# Designing a minibinder for a SycD/LcrH chaperone

The target is a SycD/LcrH family type III secretion chaperone from Citrobacter freundii. The site is a largely helical surface, met by a 63-residue minibinder with two helices.

Target sequence: MDNGNDVLMEDLLSKIAEENREQFIEDLFESGATRKQLYGIPDSLMNGFYACAYEYYQKGEIEKAEHFFKFLMMYDFYNPDYAFGLAAVYQLKQDYKHALDIYAIAYALDDDNLRAIFEAGQCYMHLHNYSKARDSFGEVVAHEKDPELVKRAEVYLKALTKINDSDEDHYHVRNSK

Starting binder: MIERQLPEGLTPEELREADRLFFRENIPQLLEIAREYRAVVSPEDRPSVDAAERFIRLIGAAL

Folding the sequences together gives this model.
Amino acid sequence: MDNGNDVLMEDLLSKIAEENREQFIEDLFESGATRKQLYGIPDSLMNGFYACAYEYYQKGEIEKAEHFFKFLMMYDFYNPDYAFGLAAVYQLKQDYKHALDIYAIAYALDDDNLRAIFEAGQCYMHLHNYSKARDSFGEVVAHEKDPELVKRAEVYLKALTKINDSDEDHYHVRNSK
Amino acid sequence: MIERQLPEGLTPEELREADRLFFRENIPQLLEIAREYRAVVSPEDRPSVDAAERFIRLIGAAL
Repeated sequence: MDNGNDVLMEDLLSKIAEENREQFIEDLFESGATRKQLYGIPDSLMNGFYACAYEYYQKGEIEKAEHFFKFLMMYDFYNPDYAFGLAAVYQLKQDYKHALDIYAIAYALDDDNLRAIFEAGQCYMHLHNYSKARDSFGEVVAHEKDPELVKRAEVYLKALTKINDSDEDHYHVRNSK
Repeated sequence: MIERQLPEGLTPEELREADRLFFRENIPQLLEIAREYRAVVSPEDRPSVDAAERFIRLIGAAL
């Protein structure tokens, strides 16, 4: 439990009449202001949290990594690295639907990060959404500057074409498959 | 709008709604995390973590 009731933002909220607090909070979210900004959280603390999150991820301590990345996103929802990290955690947990939601956030925050689109393509493959997978890998091939990532996306795109040809025959005949 | 999916991405309005929904959906876990972090940060950083915990509680009560 905390040690006191005095916090800068809490003090501000306590001075606002109760009927106006909900509107004030909605305005904060609509403004895009981050809790890092409002609380004046120093970069050194954020960097320390990020280093912890990354270390736990690398050690395979996935639940701890999830916790650190969620807390980072709570402080600063508009940092694409934090969203990317949390999405990668969900992907490693094979929670592909949540991973996709968070990769969408990461990409909205940094539309140069086509790695997020590549990872989304892999998530769509696991979910058997081959149409979205092809769209995702196609976007990488069309716009990504890193030739290694382009090569990887091309391999997936080629494989997806072959899978669909086979699946068409299977679904329409309702045979032994 | 939450069903908008890659590669089309999110509009700015959808992103701000995602922020609000992320916060709302994670309040209990964020409170647990804040207590864990308080134990490991330096004493001079604890007020910042305590402030975050108080804010999470106030937002949860208002939402």

All structures and binding effects here are computed and still need experimental testing. Each trial alters the running best binder, initially the starting design, and is compared with it.

## Trial 1

Problem: Would dropping p.Leu15Ala from consideration mean missing a better binder?

Solution: No, predicted binding declines sharply, so drop it. Leu15, in the binder's first helix, rests against target Phe77, Tyr78, Ile105, Ala108 and Leu109. Alanine is probably too small to fill this hydrophobic patch, and no reliable pose emerges.

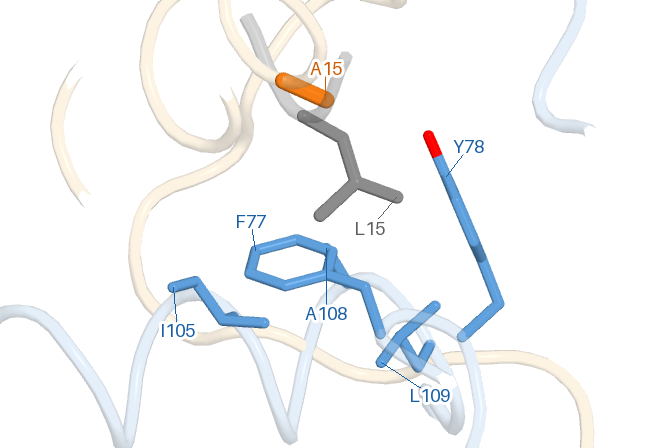
The p.Leu15Ala variant is overlaid on the earlier pose, with the old side chain gray, the new one orange, and target residues including Phe77 and Ile105 blue. Only one of the repeated predictions is pictured each time, with dashes for its possible hydrogen bonds; a bond that most other predictions lack is treated as absent in the text.

## Trial 2

Problem: Do p.Leu15Ile and p.Phe22Pro together improve binding?

Solution: No, predicted binding is far worse, and the pose is uncertain. Isoleucine branches closer to the backbone than leucine does. Proline can disrupt the first helix, and it removes a ring lying against target Lys70, Met73, Met74, Phe77 and Leu86. Either replacement could be responsible.

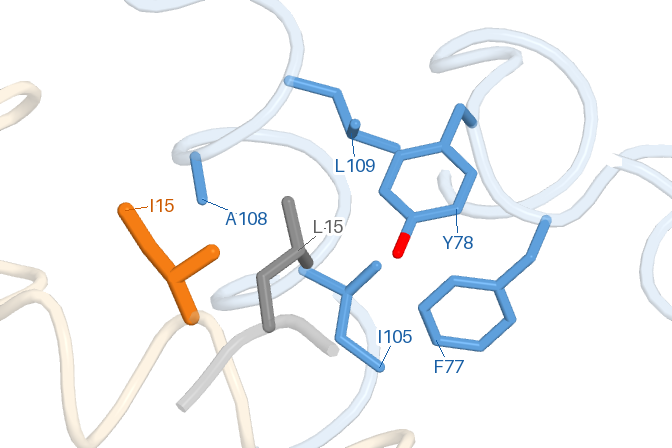
Replacement p.Leu15Ile is overlaid on the earlier pose near target Phe77, Tyr78 and Ile105.

## Trial 3

Problem: Do p.Asp19Phe and p.Asp50Ile together reduce affinity?

Solution: Yes, they reduce predicted affinity. In the first helix, Phe19 adds contact with target Met73 and Ile105 but gives up aspartate's salt bridge to target Arg35. The pose shifts, and binder Arg16 loses its hydrogen bond to the target's Glu30 backbone. Position 50 has no stable contact either way, so the lost polar bonds are plausible culprits, though neither replacement is tested alone.

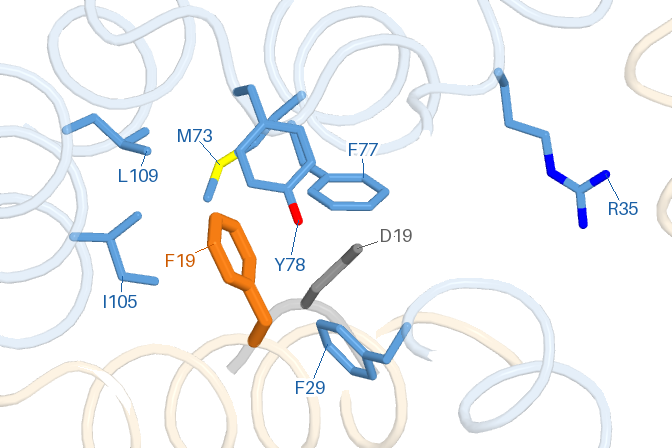
Replacement p.Asp19Phe appears with target Phe29, Arg35, Met73 and Phe77.

## Trial 4

Problem: Would skipping p.Asp50Arg mean overlooking a better binder?

Solution: No, it is predicted to bind about the same, and Asp50 stays. Neither side chain at this second-helix position engages the target steadily, which may be why reversing the charge matters little.

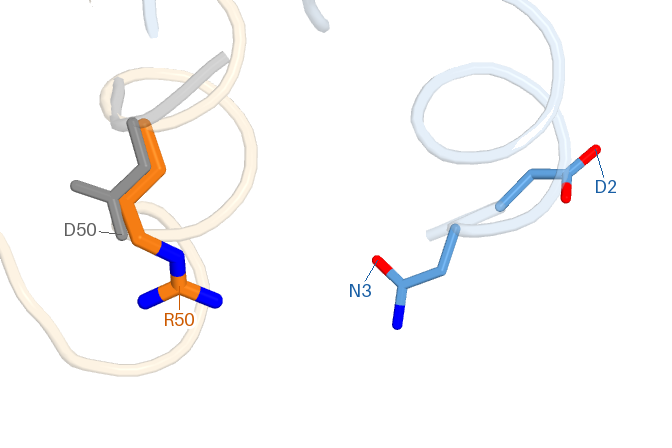
Replacement p.Asp50Arg appears with target Asp2 and Asn3.

## Trial 5

Problem: Does p.Leu15Glu make the binder bind better?

Solution: No, predicted binding is much worse, with no dependable pose. Glutamate brings a charge to the patch around target Phe77 and Ile105. Together with the alanine result, this suggests that position 15 needs hydrophobic bulk.

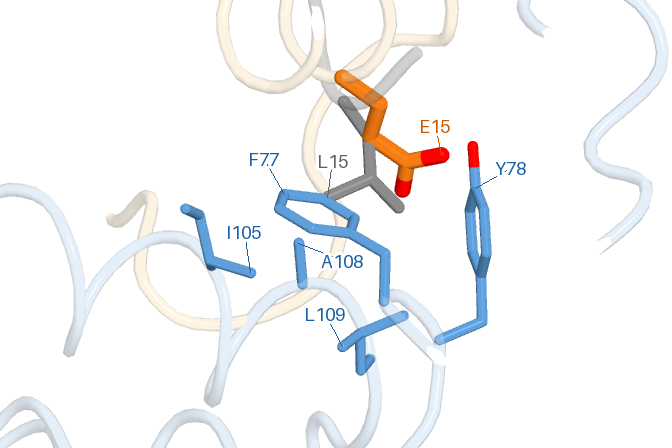
Replacement p.Leu15Glu is overlaid on the earlier pose near target Phe77, Ile105 and Leu109.

## Trial 6

Problem: Does p.Gln29Lys lower affinity?

Solution: Yes, predicted affinity falls steeply, and the binder cannot be placed reliably. Gln29, in the first helix, hydrogen-bonds to target His67 and Lys70. Lysine's side chain cannot accept hydrogen bonds, and its charge likely repels Lys70.

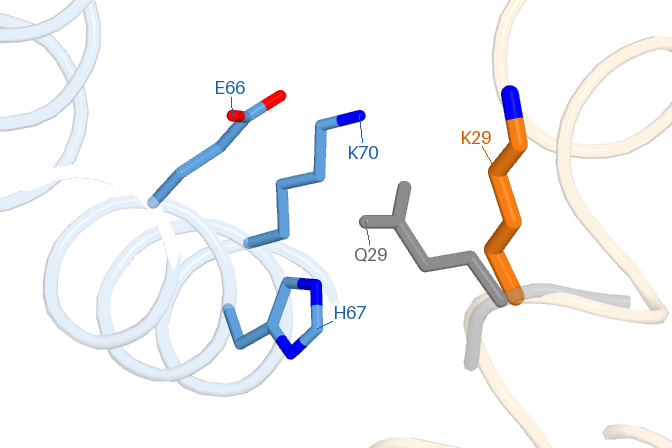
Replacement p.Gln29Lys is overlaid on the earlier pose near target Glu66, His67 and Lys70.

## Trial 7

Problem: Would leaving out p.Phe55Tyr mean missing an improvement?

Solution: No, predicted binding is similar, and Phe55 stays. In the second helix, phenylalanine touches target Leu13, Arg35 and Tyr39, whereas tyrosine keeps only Tyr39. The contacts do not explain this tolerance, though the retained aromatic ring may help.

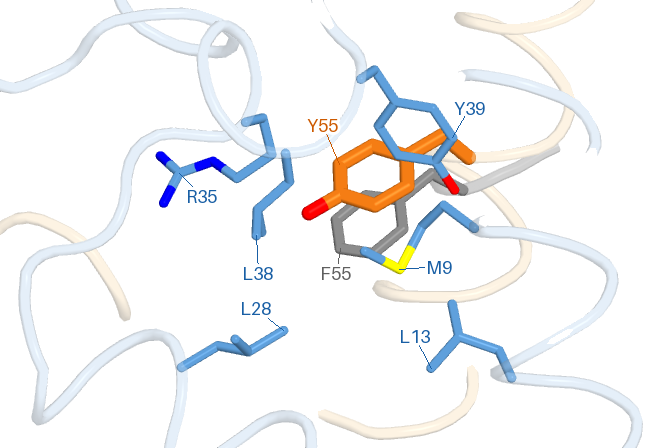
Replacement p.Phe55Tyr appears with target Leu13, Arg35 and Tyr39.

## Trial 8

Problem: Do p.Leu6His and p.Leu10Thr together strengthen binding?

Solution: No, predicted binding is far weaker, with no trustworthy pose. Both leucines lie in the binder's opening loop, Leu6 against target residues including Tyr107 and Ile117, and Leu10 against target Ala104, Ile105 and Ala108. More polar side chains may loosen this hydrophobic grip, but their effects cannot be separated.

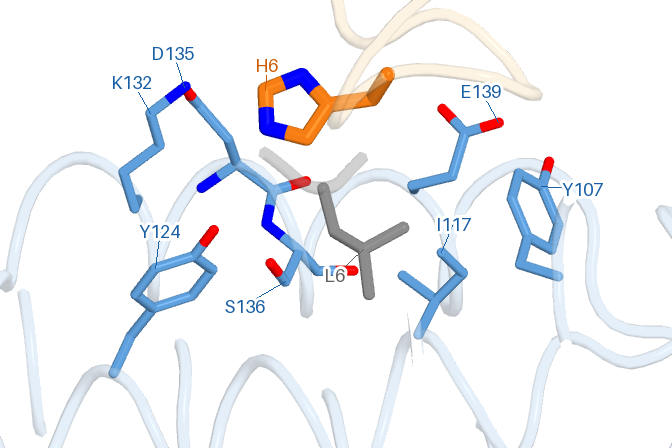
Replacement p.Leu6His is overlaid on the earlier pose near target Tyr107, Ile117 and Tyr124.

## Trial 9

Problem: Does p.Tyr37Leu reduce affinity?

Solution: No, it raises predicted affinity greatly, and this design becomes the running best. Late in the first helix, Leu37 keeps tyrosine's contacts with target Phe49 and Phe68 and adds Phe71. A smaller, wholly nonpolar side chain may nest better among these rings. The second helix also adjusts, bringing binder Ser48 against target Ile41.

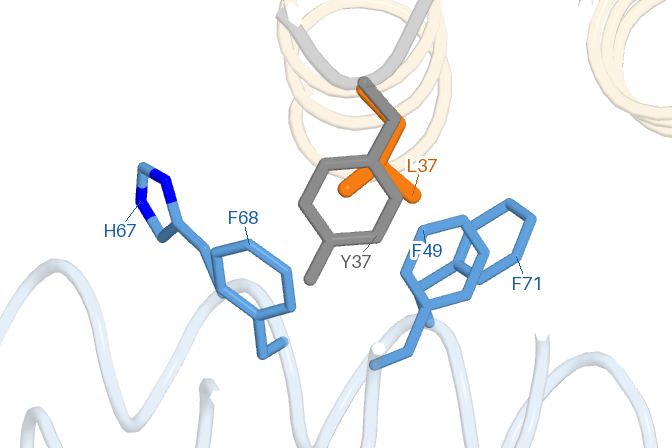
Replacement p.Tyr37Leu appears with target Phe49, Phe68 and Phe71.

## Trial 10

Problem: Would setting aside p.Ala51Ser cost us a better binder?

Solution: No, predicted binding hardly changes, and Ala51 stays. This second-helix alanine only grazes target Tyr39, and serine finds no lasting partner, so little seems to be at stake.

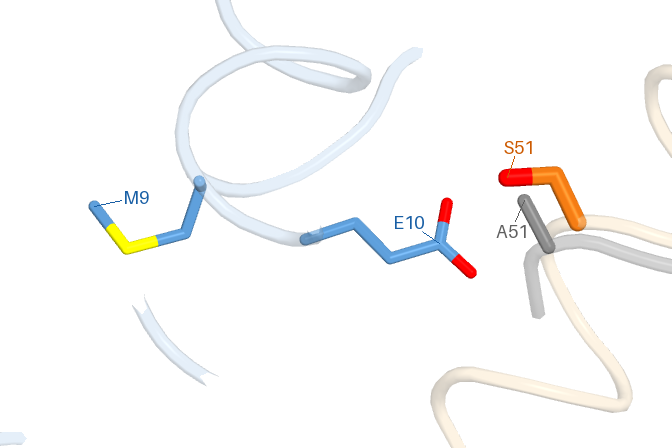
Replacement p.Ala51Ser appears with target Met9 and Glu10.

## Trial 11

Problem: Do p.Leu10Gln and p.Arg20Pro together improve binding?

Solution: No, predicted binding is far poorer, and the pose is unresolved. Glutamine brings a polar group to the loop position facing target Ala104, Ile105 and Ala108. Proline removes the arginine lying against target Phe29 and may distort the first helix. Either could do the damage.

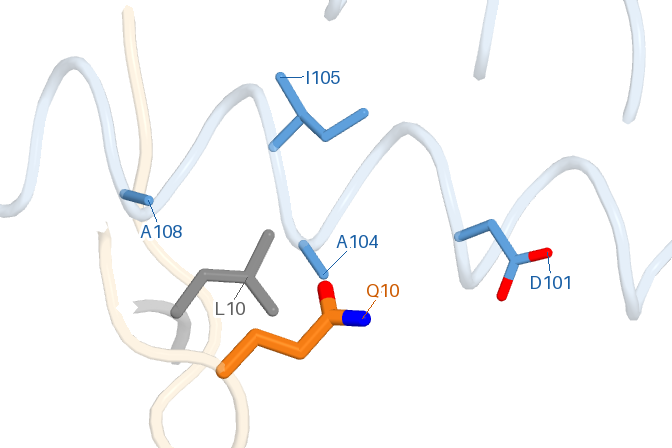
Replacement p.Leu10Gln is overlaid on the earlier pose near target Ala104, Ile105 and Ala108.

## Trial 12

Problem: Does p.Asn26Ser weaken affinity?

Solution: Yes, predicted affinity drops, so Asn26 stays. This first-helix asparagine lies against target Lys70 and hydrogen-bonds to it. Serine holds no steady contact, probably because it is too short.

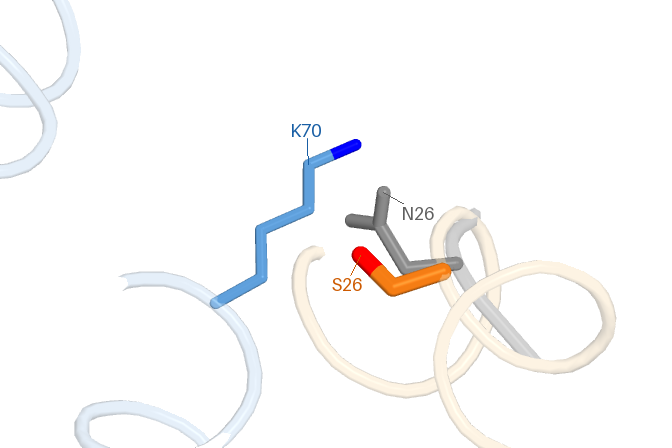
Replacement p.Asn26Ser appears with target Lys70.

## Trial 13

Problem: Would discarding the pair p.Leu15Val and p.Leu30Trp mean missing a better binder?

Solution: No, predicted binding declines sharply, leaving no credible pose. Valine may underfill the patch at target Ile105, Ala108 and Leu109. Farther along the first helix, tryptophan may crowd target Lys70 and Met74, where Leu30 rests. The blame cannot be assigned to just one.

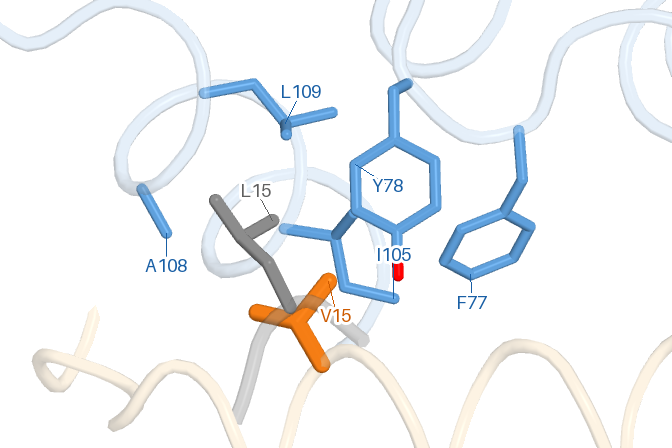
Replacement p.Leu15Val appears with target Ile105, Ala108 and Leu109.

## Trial 14

Problem: Do p.Pro12Arg and p.Phe23His together make the binder bind better?

Solution: Yes, predicted binding goes up, and both enter the running best. In the first helix, His23 keeps phenylalanine's contacts with target Phe29 and Met74, adds Phe77, and hydrogen-bonds to target Arg35 and the Met74 backbone. Binder Asp19 also gains a hydrogen bond to target Tyr78. A polar ring plausibly suits this mixed surface. Position 12 has no stable contact before or after, but could affect the helix, so neither replacement earns sole credit.

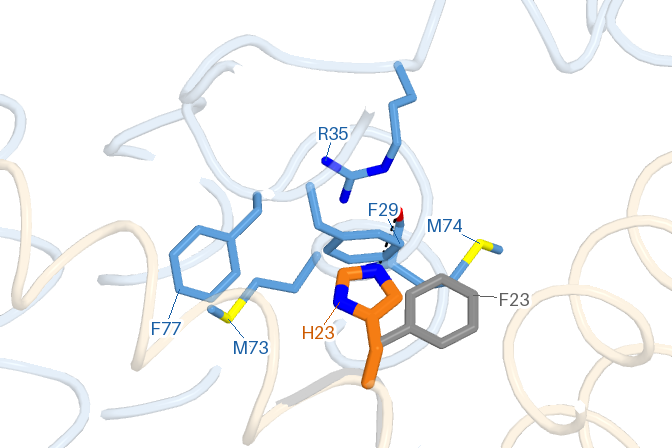
Replacement p.Phe23His appears with target Phe29, Arg35, Met74 and Phe77.

## Trial 15

Problem: Does p.Ala62Ile reduce affinity?

Solution: Yes, predicted affinity is lower, so Ala62 stays. At the end of the second helix, alanine sits against target Glu22 and Ile25. Isoleucine keeps Ile25 but trades Glu22 for Arg21, while binder Asp19 loses its packing against target Tyr78. The added bulk may disturb the fit.

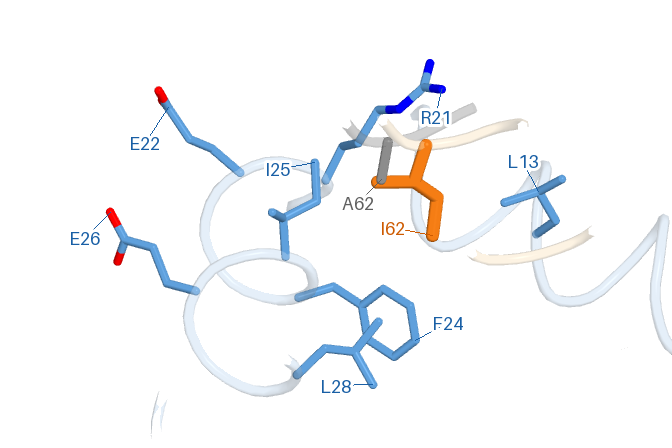
Replacement p.Ala62Ile appears with target Arg21, Glu22 and Ile25.

## Trial 16

Problem: Would passing over p.Phe55Gln mean missing an improvement?

Solution: No, predicted binding is far worse, so drop it. Binder Phe55 now touches target Met9, Arg35, Leu38 and Tyr39. Glutamine keeps only Tyr39, and binder Asp19 and Arg20 lose contact with target Phe29. Tyrosine also keeps only Tyr39 in trial 7, yet is tolerated on that earlier design, so losing the ring may be what matters.

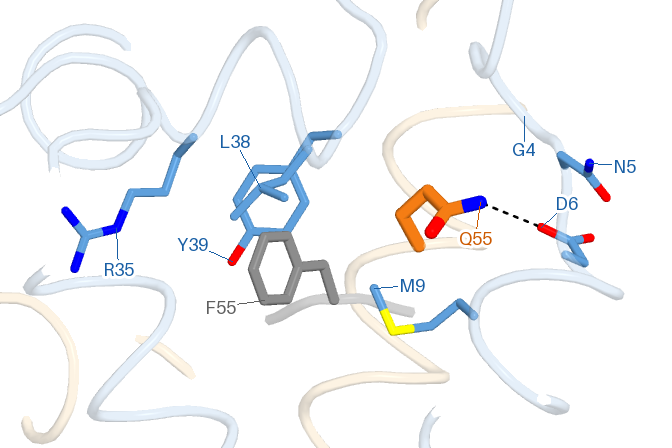
Replacement p.Phe55Gln appears with target Met9, Arg35, Leu38 and Tyr39.

## Trial 17

Problem: Does p.Phe55Arg improve binding?

Solution: No, predicted binding is much worse, and Phe55 stays. Arginine retains target Leu38 and Tyr39, forms a salt bridge with target Asp6, and hydrogen-bonds to the target's Gln37 and Leu38 backbone. However, it leaves Met9 and Arg35. The new polar bonds apparently cannot make up for aromatic packing.

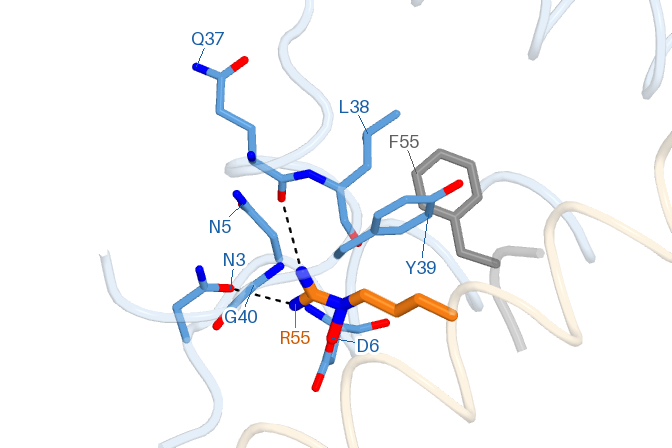
Replacement p.Phe55Arg appears with target Asp6, Gln37, Leu38 and Tyr39.

## What this target wants

The best design comes from trial 14 and carries p.Pro12Arg, p.Phe23His and p.Tyr37Leu. It is predicted to bind far better than the start, with a confidently modelled interface.

Final binder: MIERQLPEGLTREELREADRLFHRENIPQLLEIARELRAVVSPEDRPSVDAAERFIRLIGAAL

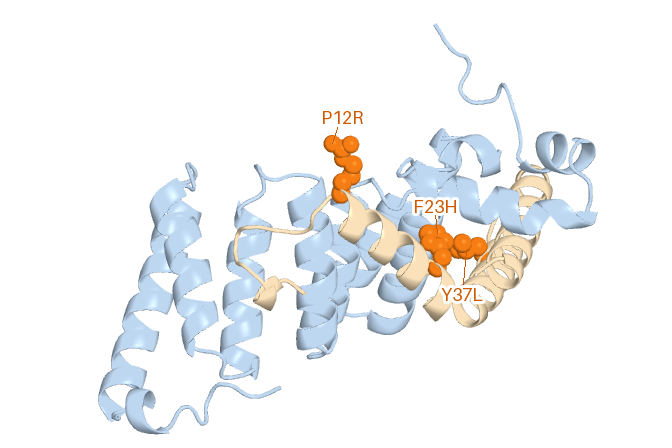
The whole final complex shows the target in pale blue, the binder in pale orange, and side chains that differ from the start as orange spheres.

The predictions favor hydrophobic anchors on the binder: leucine at 15 beside target Phe77 and Ile105, leucine at 37 among the target's phenylalanines, and an aromatic ring at 55 against target Tyr39. Binder Leu6, Leu10, Phe22 and Leu30 also look worth keeping, though they are only replaced in paired trials.

They also favor well-placed polar groups, especially binder Asn26 and Gln29 facing target Lys70. With less certainty, they support Asp19 and His23 facing target Arg35, with His23 accompanied by Arg12. Binder positions 50 and 51 tolerate the replacements tried.

The predictions argue against a small or charged side chain at binder position 15, serine at 26, lysine at 29, glutamine or arginine at 55, and extra bulk at 62. Proline in the middle of the first helix is also suspect.